Researcher: The site on the Exodeoxyribonuclease 7 small subunit is a long helical surface where aliphatic and aromatic side chains lie among glutamates and lysines. A minibinder has to cover the greasy parts without stranding the charges.

The target is MTEKTFEQAMNELEEIVKRLESGTTNLEESIELYKKGLDLYSFCFNKLKEAEKLVVKISDDKVGEDNNA

The starting binder is SAERAARLAGIDAFIAALIRALQRDEGVPLDDSIRRLLAELESDEEPAPDEARRLIAEYLRFLYRVAERELRRLRRAARRATGEDPGRRRQ

A model of the two together, with the target as the first chain:
């Protein structure tokens, strides 16, 4: 299953934050939501790193055309 | 009780290790919210559920804002790399 998008992950992260802010979760549930939130953040940051690599690659292609395979 | 204190110490160690891994891997700064959470877990007092929840929420909202900021930064970099004017689209 590889269909989760950056926007979906960001929305899920904010939903977790809102649920925690609502005051309806006990400690165990809050820790589980925390772990899920960290996973979502890590996913989002990895997506940003991948996109940054593409931006750098585009810049390299504009400057150096000898490495075009 | 010693059993409860051992469970809280285990949770604290896990959270601290996870935060350090995220900080190390992605350069995520240690926020005051997570420092207070760690201090509360280290106090050997069982944290109030509301306080732990609040600290967790504050830290995750901080991370959410960091991701938003990085997205904006990356969008500007992408526009520069493609030759678009990143800050003057409304003209």
């Amino acid at each position: 299953m590889t269909e989760k998008t950056f926007e979906q992950a960001m929305n899920e992260l904010e939903e977790i934050v809102k649920r925690l802010e609502s005051g309806t979760t006990n400690l165990e549930e809050s820790i589980e939501l925390y772990k899920k939130g960290l996973d979502l953040y890590s996913f989002c940051f990895n997506k940003l790193k991948e996109a940054e690599k593409l931006v750098v690659k585009i810049s390299d292609d504009k400057v150096g055309e000898d490495n075009n395979a | 009780s010693a059993e409860r204190a051992a469970r809280l110490a285990g949770i604290d160690a896990f959270i601290a290790a996870l935060i350090r891994a995220l900080q190390r891997d992605e350069g995520v700064p240690l926020d005051d919210s997570i420092r207070r959470l760690l201090a509360e877990l280290e106090s050997d007092e069982e944290p109030a559920p509301d306080e732990a929840r609040r600290l967790i929420a504050e830290y995750l909202r901080f991370l959410y804002r960091v991701a938003e900021r990085e997205l904006r930064r990356l969008r500007r970099a992408a526009r520069r790399a493609t030759g678009e004017d990143p800050g003057r689209r409304r003209q």

Modeller: Nothing here is measured: the structures and all changes in binding are computed. At the start, the binder's third helix supplies most of the interface, reaching from target Leu20 past Tyr34 and Tyr41 to Ile58. Its first helix adds contacts with target Leu38, Phe45 and Lys49.

Researcher: What happens with Leu18Tyr in the binder's first helix and Glu70His in its third?

Modeller: The pair is predicted to be neutral. Leu18 lies against target Leu38, whereas the tyrosine packs on target Tyr41 and hydrogen-bonds to it. His70 rests on target Leu48, which the glutamate only grazes, and binder Ile11 picks up target Tyr34. These new contacts bring no net benefit, so the start remains the baseline.

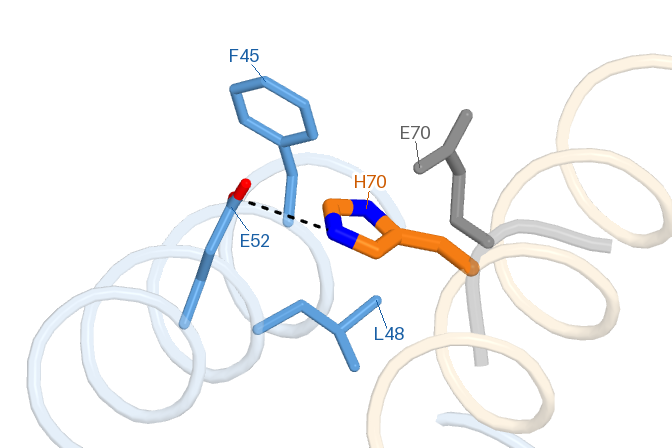
Binder Glu70His near target Phe45, Leu48 and Glu52, with the old side chain gray, the new one orange and target residues blue. Each close-up shows one of several predicted models, with close polar atoms joined by dashes; only those that persist from model to model count as bonds in the text.

Researcher: What about Ala57Asn, in the third helix?

Modeller: Computed binding goes down sharply. Ala57 sits against target Leu20, and with asparagine there is no reliable bound structure to inspect. A plausible reason is that the amide gives up water beside a leucine that offers no hydrogen bond in return. The alanine stays.

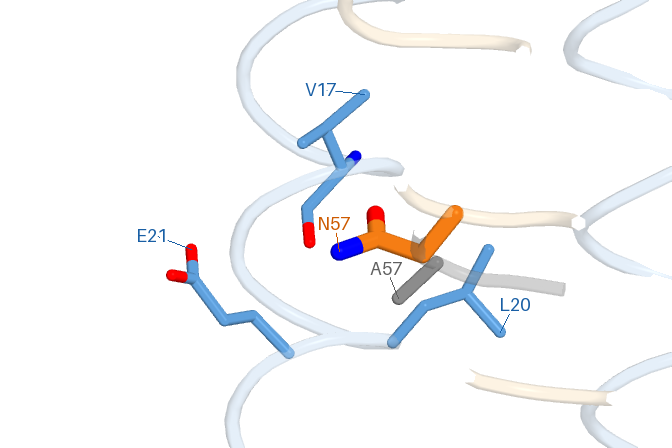
Binder Ala57Asn beside target Val17, Leu20 and Glu21.

Researcher: And Leu60Lys with Leu63Lys, further along that helix?

Modeller: Together they are predicted to be severely damaging. Leu60 nestles among target Leu13, Tyr34 and Gly37, while Leu63 leans on target Tyr41. The design has no dependable placement on the target. Burying charged amines in this largely nonpolar patch is probably costly, though the two substitutions cannot be judged separately. Both are dropped.

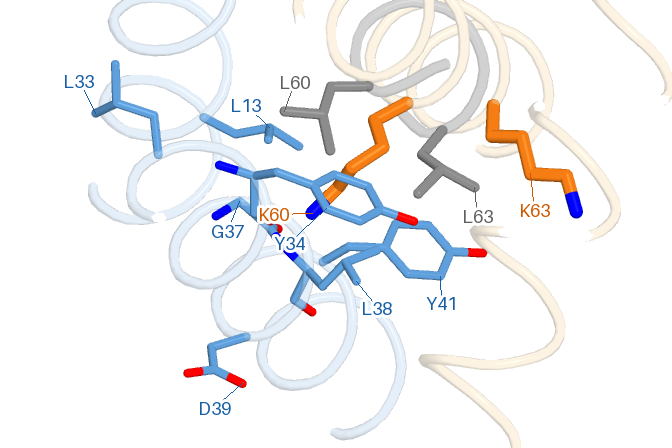
Binder Leu60Lys and Leu63Lys, laid onto the earlier design's pose, near target Leu13, Tyr34, Gly37 and Tyr41.

Researcher: How does a lysine fare one position on, as Tyr64Lys?

Modeller: It is predicted to be tolerated, with little change in binding. Tyr64 covers target Met10, Leu13 and Glu14 and hydrogen-bonds to that glutamate. Lysine keeps these neighbours and forms a salt bridge instead, while binder Glu68 reaches target Met10. Its carbon chain seems to stand in for the ring while its charge finds a partner. With no gain, the baseline keeps tyrosine.

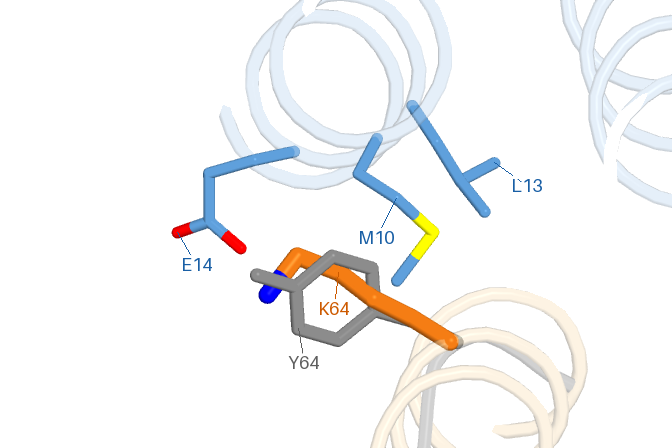
Binder Tyr64Lys with target Met10, Leu13 and Glu14.

Researcher: What does Leu60Tyr do on its own?

Modeller: Predicted affinity is far lower. The leucine's fit against target Leu13, Tyr34 and Gly37 gives way to an uncertain pose. Since glycine has no side chain, it leaves a hollow on the target helix, but that hollow may be too small for a rigid ring carrying a hydroxyl. The substitution is not kept.

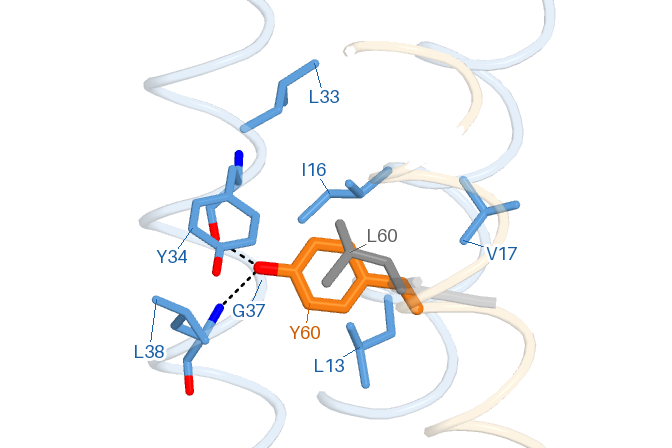
Binder Leu60Tyr among target Leu13, Val17, Tyr34 and Gly37.

Researcher: Suppose the binder takes Glu26Leu, in the first helix, together with Leu60Ile.

Modeller: That design is predicted to weaken binding greatly, and the baseline stands. Glu26 packs on target Phe45 and pairs with target Lys49, a salt bridge leucine cannot make. Isoleucine at 60 keeps the size of leucine but branches nearer the backbone. With no trustworthy pose, the contacts cannot show whether one substitution or the combination is responsible.

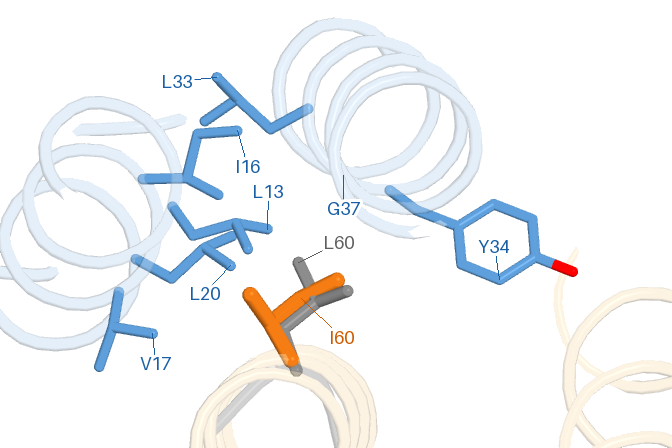
Binder Leu60Ile near target Leu13, Ile16, Val17 and Gly37.

Researcher: What comes of Ala57Met and Ala67Leu, both in the third helix?

Modeller: Computed binding goes up. Met57 keeps the alanine's contact with target Leu20 and extends to target Glu21. Ala67 touches only target Met10, whereas leucine also reaches target Tyr41, Cys44 and Phe45. Longer nonpolar side chains appear to fill space the alanines leave empty, although neither can take the credit alone. This design becomes the baseline.

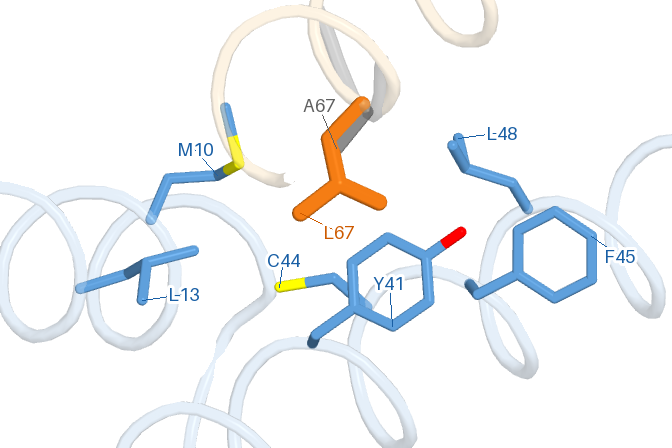
Binder Ala67Leu among target Met10, Tyr41, Cys44 and Phe45.

Researcher: On that baseline, how about Leu63Phe with Leu74Pro?

Modeller: The predicted effect is strongly deleterious, so both leucines stay. Leu63 meets target Tyr41, and Leu74 lies across target Leu48, Ala51 and Glu52. No convincing complex emerges for the new design. Proline lacks the backbone NH that a helix needs and could distort this one, but the bulkier phenylalanine may contribute too.

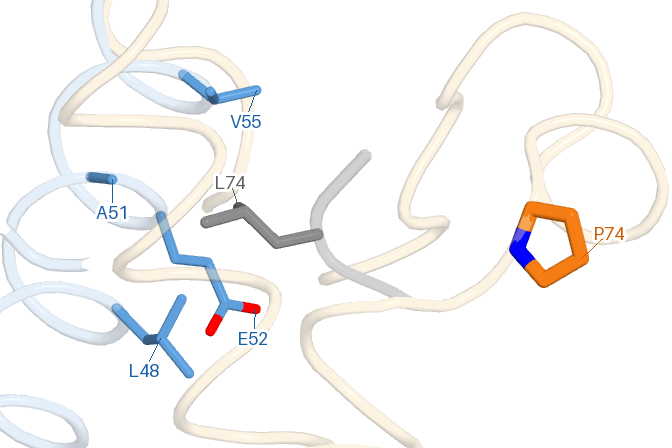
Binder Leu74Pro, laid onto the earlier design's pose, near target Leu48, Ala51, Glu52 and Val55.

Researcher: What is the effect of Phe14Glu in the binder's first helix?

Modeller: Predicted affinity is essentially unchanged. Phe14 has no consistent target contact in this baseline, while the glutamate forms a salt bridge with target Lys35. Binder Ile11, Ile15 and Leu18 gain contacts with target Ile31, Tyr34 and Leu38 respectively, and binder Ala81 loses target Ser59. The ion pair may only repay the cost of shedding water. Phenylalanine is retained.

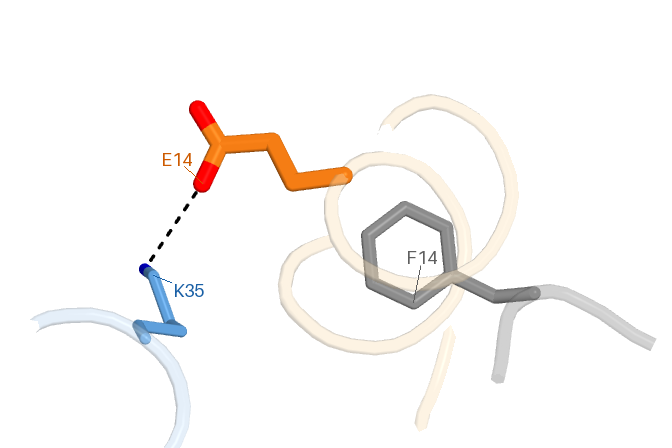
Binder Phe14Glu and target Lys35, with the old binder laid onto the new pose.

Researcher: And Glu84Phe, in the loop after the third helix?

Modeller: It is predicted to be neutral and is not carried forward. Neither side chain holds a lasting contact with the target, so the ring presumably has nothing to cover. Binder Leu60 loses its contact with target Leu13, with no evident consequence.

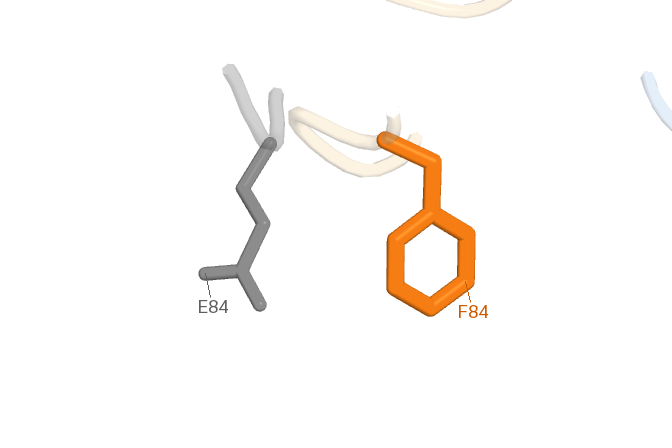
Binder Glu84Phe, with the old binder laid onto the new pose and no target residue close enough to draw.

Researcher: What does Asp12Met do in the first helix?

Modeller: It is predicted to strengthen binding and joins the baseline. Neither aspartate nor methionine engages the target steadily, so direct contact does not explain the result. Elsewhere, binder Arg4 and Arg7 gain salt bridges with target Glu28, and binder Ile11 meets target Ile31, while binder Leu60 loses target Tyr34. Methionine favors helices more than aspartate does and removes a negative charge, either of which might help seat the first helix.

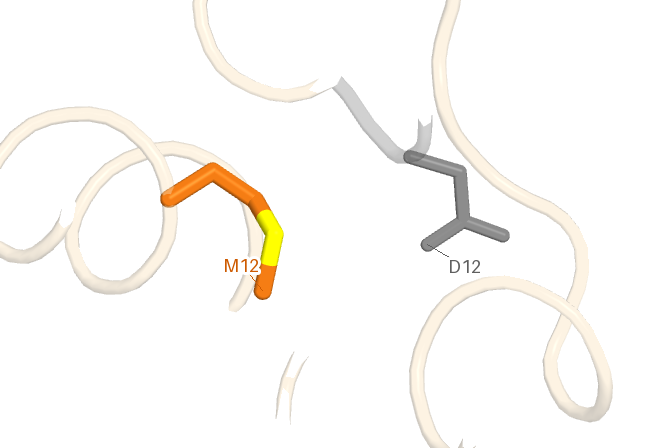
Binder Asp12Met, with the old binder laid onto the new pose and no target residue within drawing range.

Researcher: What if Met57Ile is combined with Leu60Val?

Modeller: Computed binding goes down steeply. Met57 spans target Val17, Leu20 and Glu21, but isoleucine keeps only Leu20. Valine at 60 trades target Leu13 and Gly37 for Val17 and Leu20, and binder Arg53 loses target Leu20. New contacts from binder Leu22, Ile56 and Tyr64 do not make up the difference. The shorter side chains may underfill the site, though their separate effects are unknown. The baseline is unchanged.

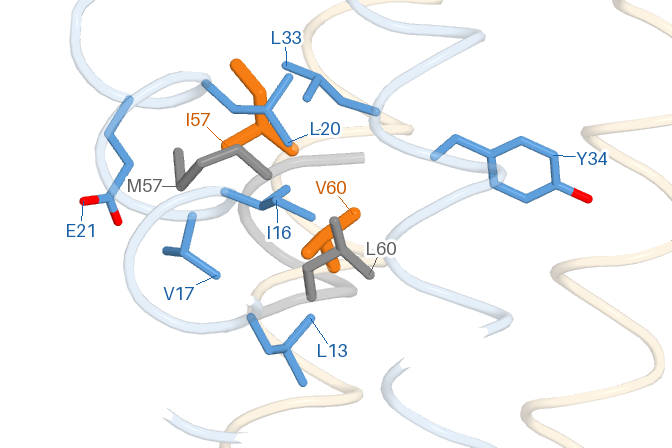
Binder Met57Ile and Leu60Val near target Leu13, Val17, Leu20 and Glu21.

Researcher: How does Leu60Ile fare by itself on this baseline?

Modeller: Predicted affinity is higher, and the substitution is kept. Like leucine, isoleucine touches target Gly37, but it exchanges target Leu13 for Ile16 and Val17, suggesting a better fit at the same volume. Binder Tyr64 regains its hydrogen bond to target Glu14, while binder Glu26 loses its salt bridge to target Lys49 and binder Arg53 loses target Ser30. The earlier drop with isoleucine here may therefore reflect the accompanying Glu26Leu or the different baseline.

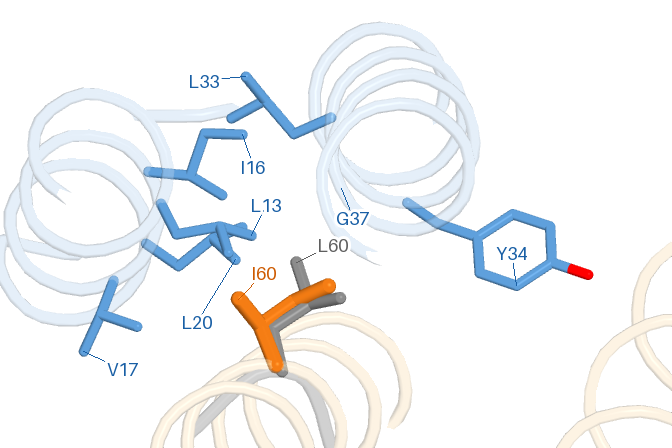
Binder Leu60Ile with target Leu13, Ile16, Val17 and Gly37.

Researcher: What about Glu26Met?

Modeller: It is predicted to be tolerated without being advantageous, so glutamate stays. Both side chains rest on target Phe45, and this baseline has no salt bridge there to lose. Binder Arg7 also comes near the like charge of target Lys35. A negative charge at binder position 26 seems dispensable in this setting.

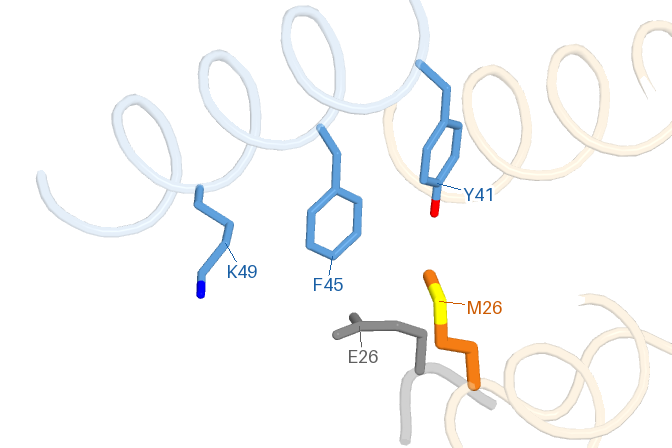
Binder Glu26Met near target Tyr41, Phe45 and Lys49.

Researcher: And Phe14Ile with Ala78Val, in the first and third helices?

Modeller: The pair is predicted to weaken binding and is left out. By now binder Phe14 lies on target Tyr34 and Leu38, whereas isoleucine only brushes Tyr34. Val78 sits more firmly on target Val55 than alanine does. Binder Leu18 gains target Leu38 and binder Glu26 recovers its salt bridge, but binder Tyr64 loses target Leu13 and its hydrogen bond to target Glu14. Lost aromatic packing could matter in this baseline, though neither substitution is isolated.

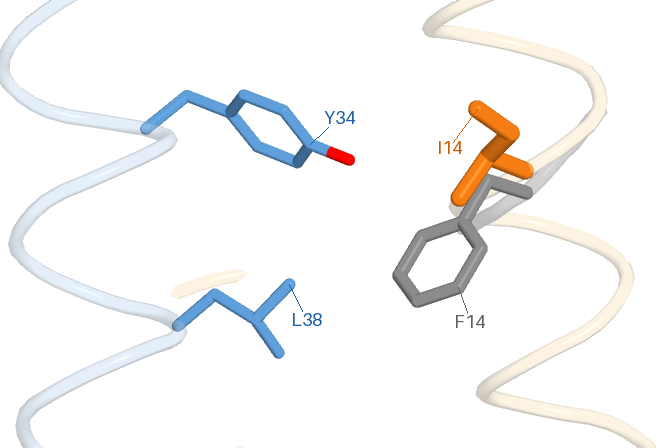
Binder Phe14Ile beside target Tyr34 and Leu38.

Researcher: What happens with Arg90Asn, in the binder's tail?

Modeller: Computed binding stays about level, and arginine remains. Neither residue makes a stable target contact. Binder Arg7 approaches target Lys35, and binder Tyr64 again loses target Leu13 and the hydrogen bond to target Glu14. Those losses alone therefore seem insufficient to weaken predicted binding.

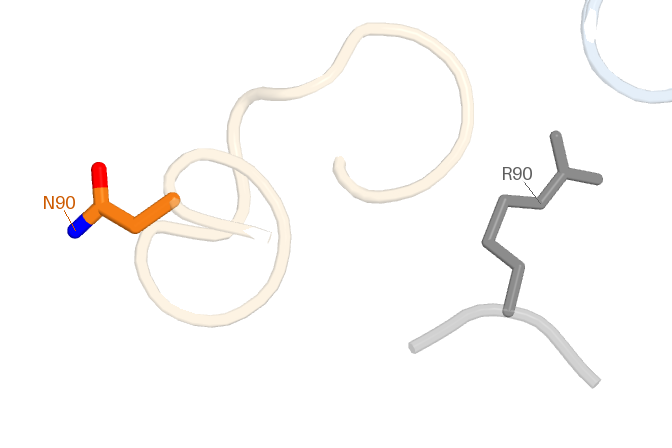
Binder Arg90Asn, with the old binder laid onto the new pose and no target residue near enough to show.

Researcher: Which design comes out best overall?

Modeller: The one carrying Asp12Met, Ala57Met, Leu60Ile and Ala67Leu. Its predicted affinity is far higher than that of the start, and its interface is modelled with confidence.

Its sequence is SAERAARLAGIMAFIAALIRALQRDEGVPLDDSIRRLLAELESDEEPAPDEARRLIMEYIRFLYRVLERELRRLRRAARRATGEDPGRRRQ

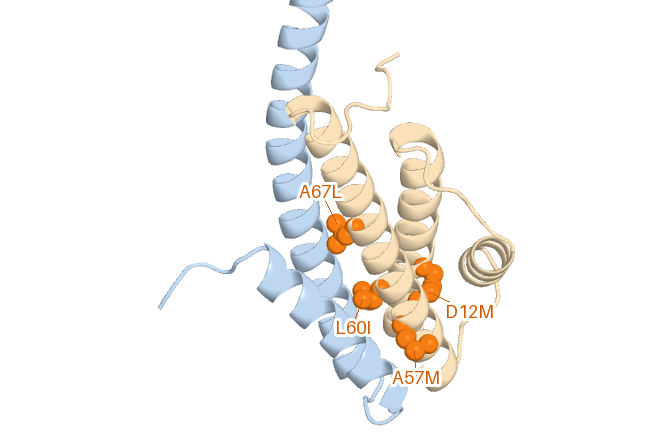
The whole final complex, with the target pale blue, the binder pale orange and side chains that differ from the start as orange spheres.

Researcher: So what does this target want from a binder?

Modeller: The predictions favor a long helix with a closely fitted nonpolar face. Binder position 60 suits a medium aliphatic side chain, best isoleucine in the final setting, against target Ile16, Val17 and Gly37. Methionine at 57 and leucine at 67 are favored as a pair, covering target Leu20 and the patch around Met10, Tyr41 and Phe45. Binder leucines 63, 71 and 74 continue that face.

Polar groups fit where they have partners: binder Arg53 with the backbone of target Thr25, binder Arg61 with target Glu21, and tyrosine or lysine at binder position 64 with target Glu14. The first helix adds Ile11, Phe14 and Ile15 around target Tyr34 and Arg7 against target Glu28, and methionine is preferred to aspartate at its position 12.

The predictions argue against asparagine at 57 and tyrosine at 60. From paired substitutions, they also caution against lysines at 60 and 63, shortening 57 and 60 together, and proline within the long helix. An extra salt bridge or hydrogen bond need not raise predicted affinity, and the tail substitutions leave it about where it is.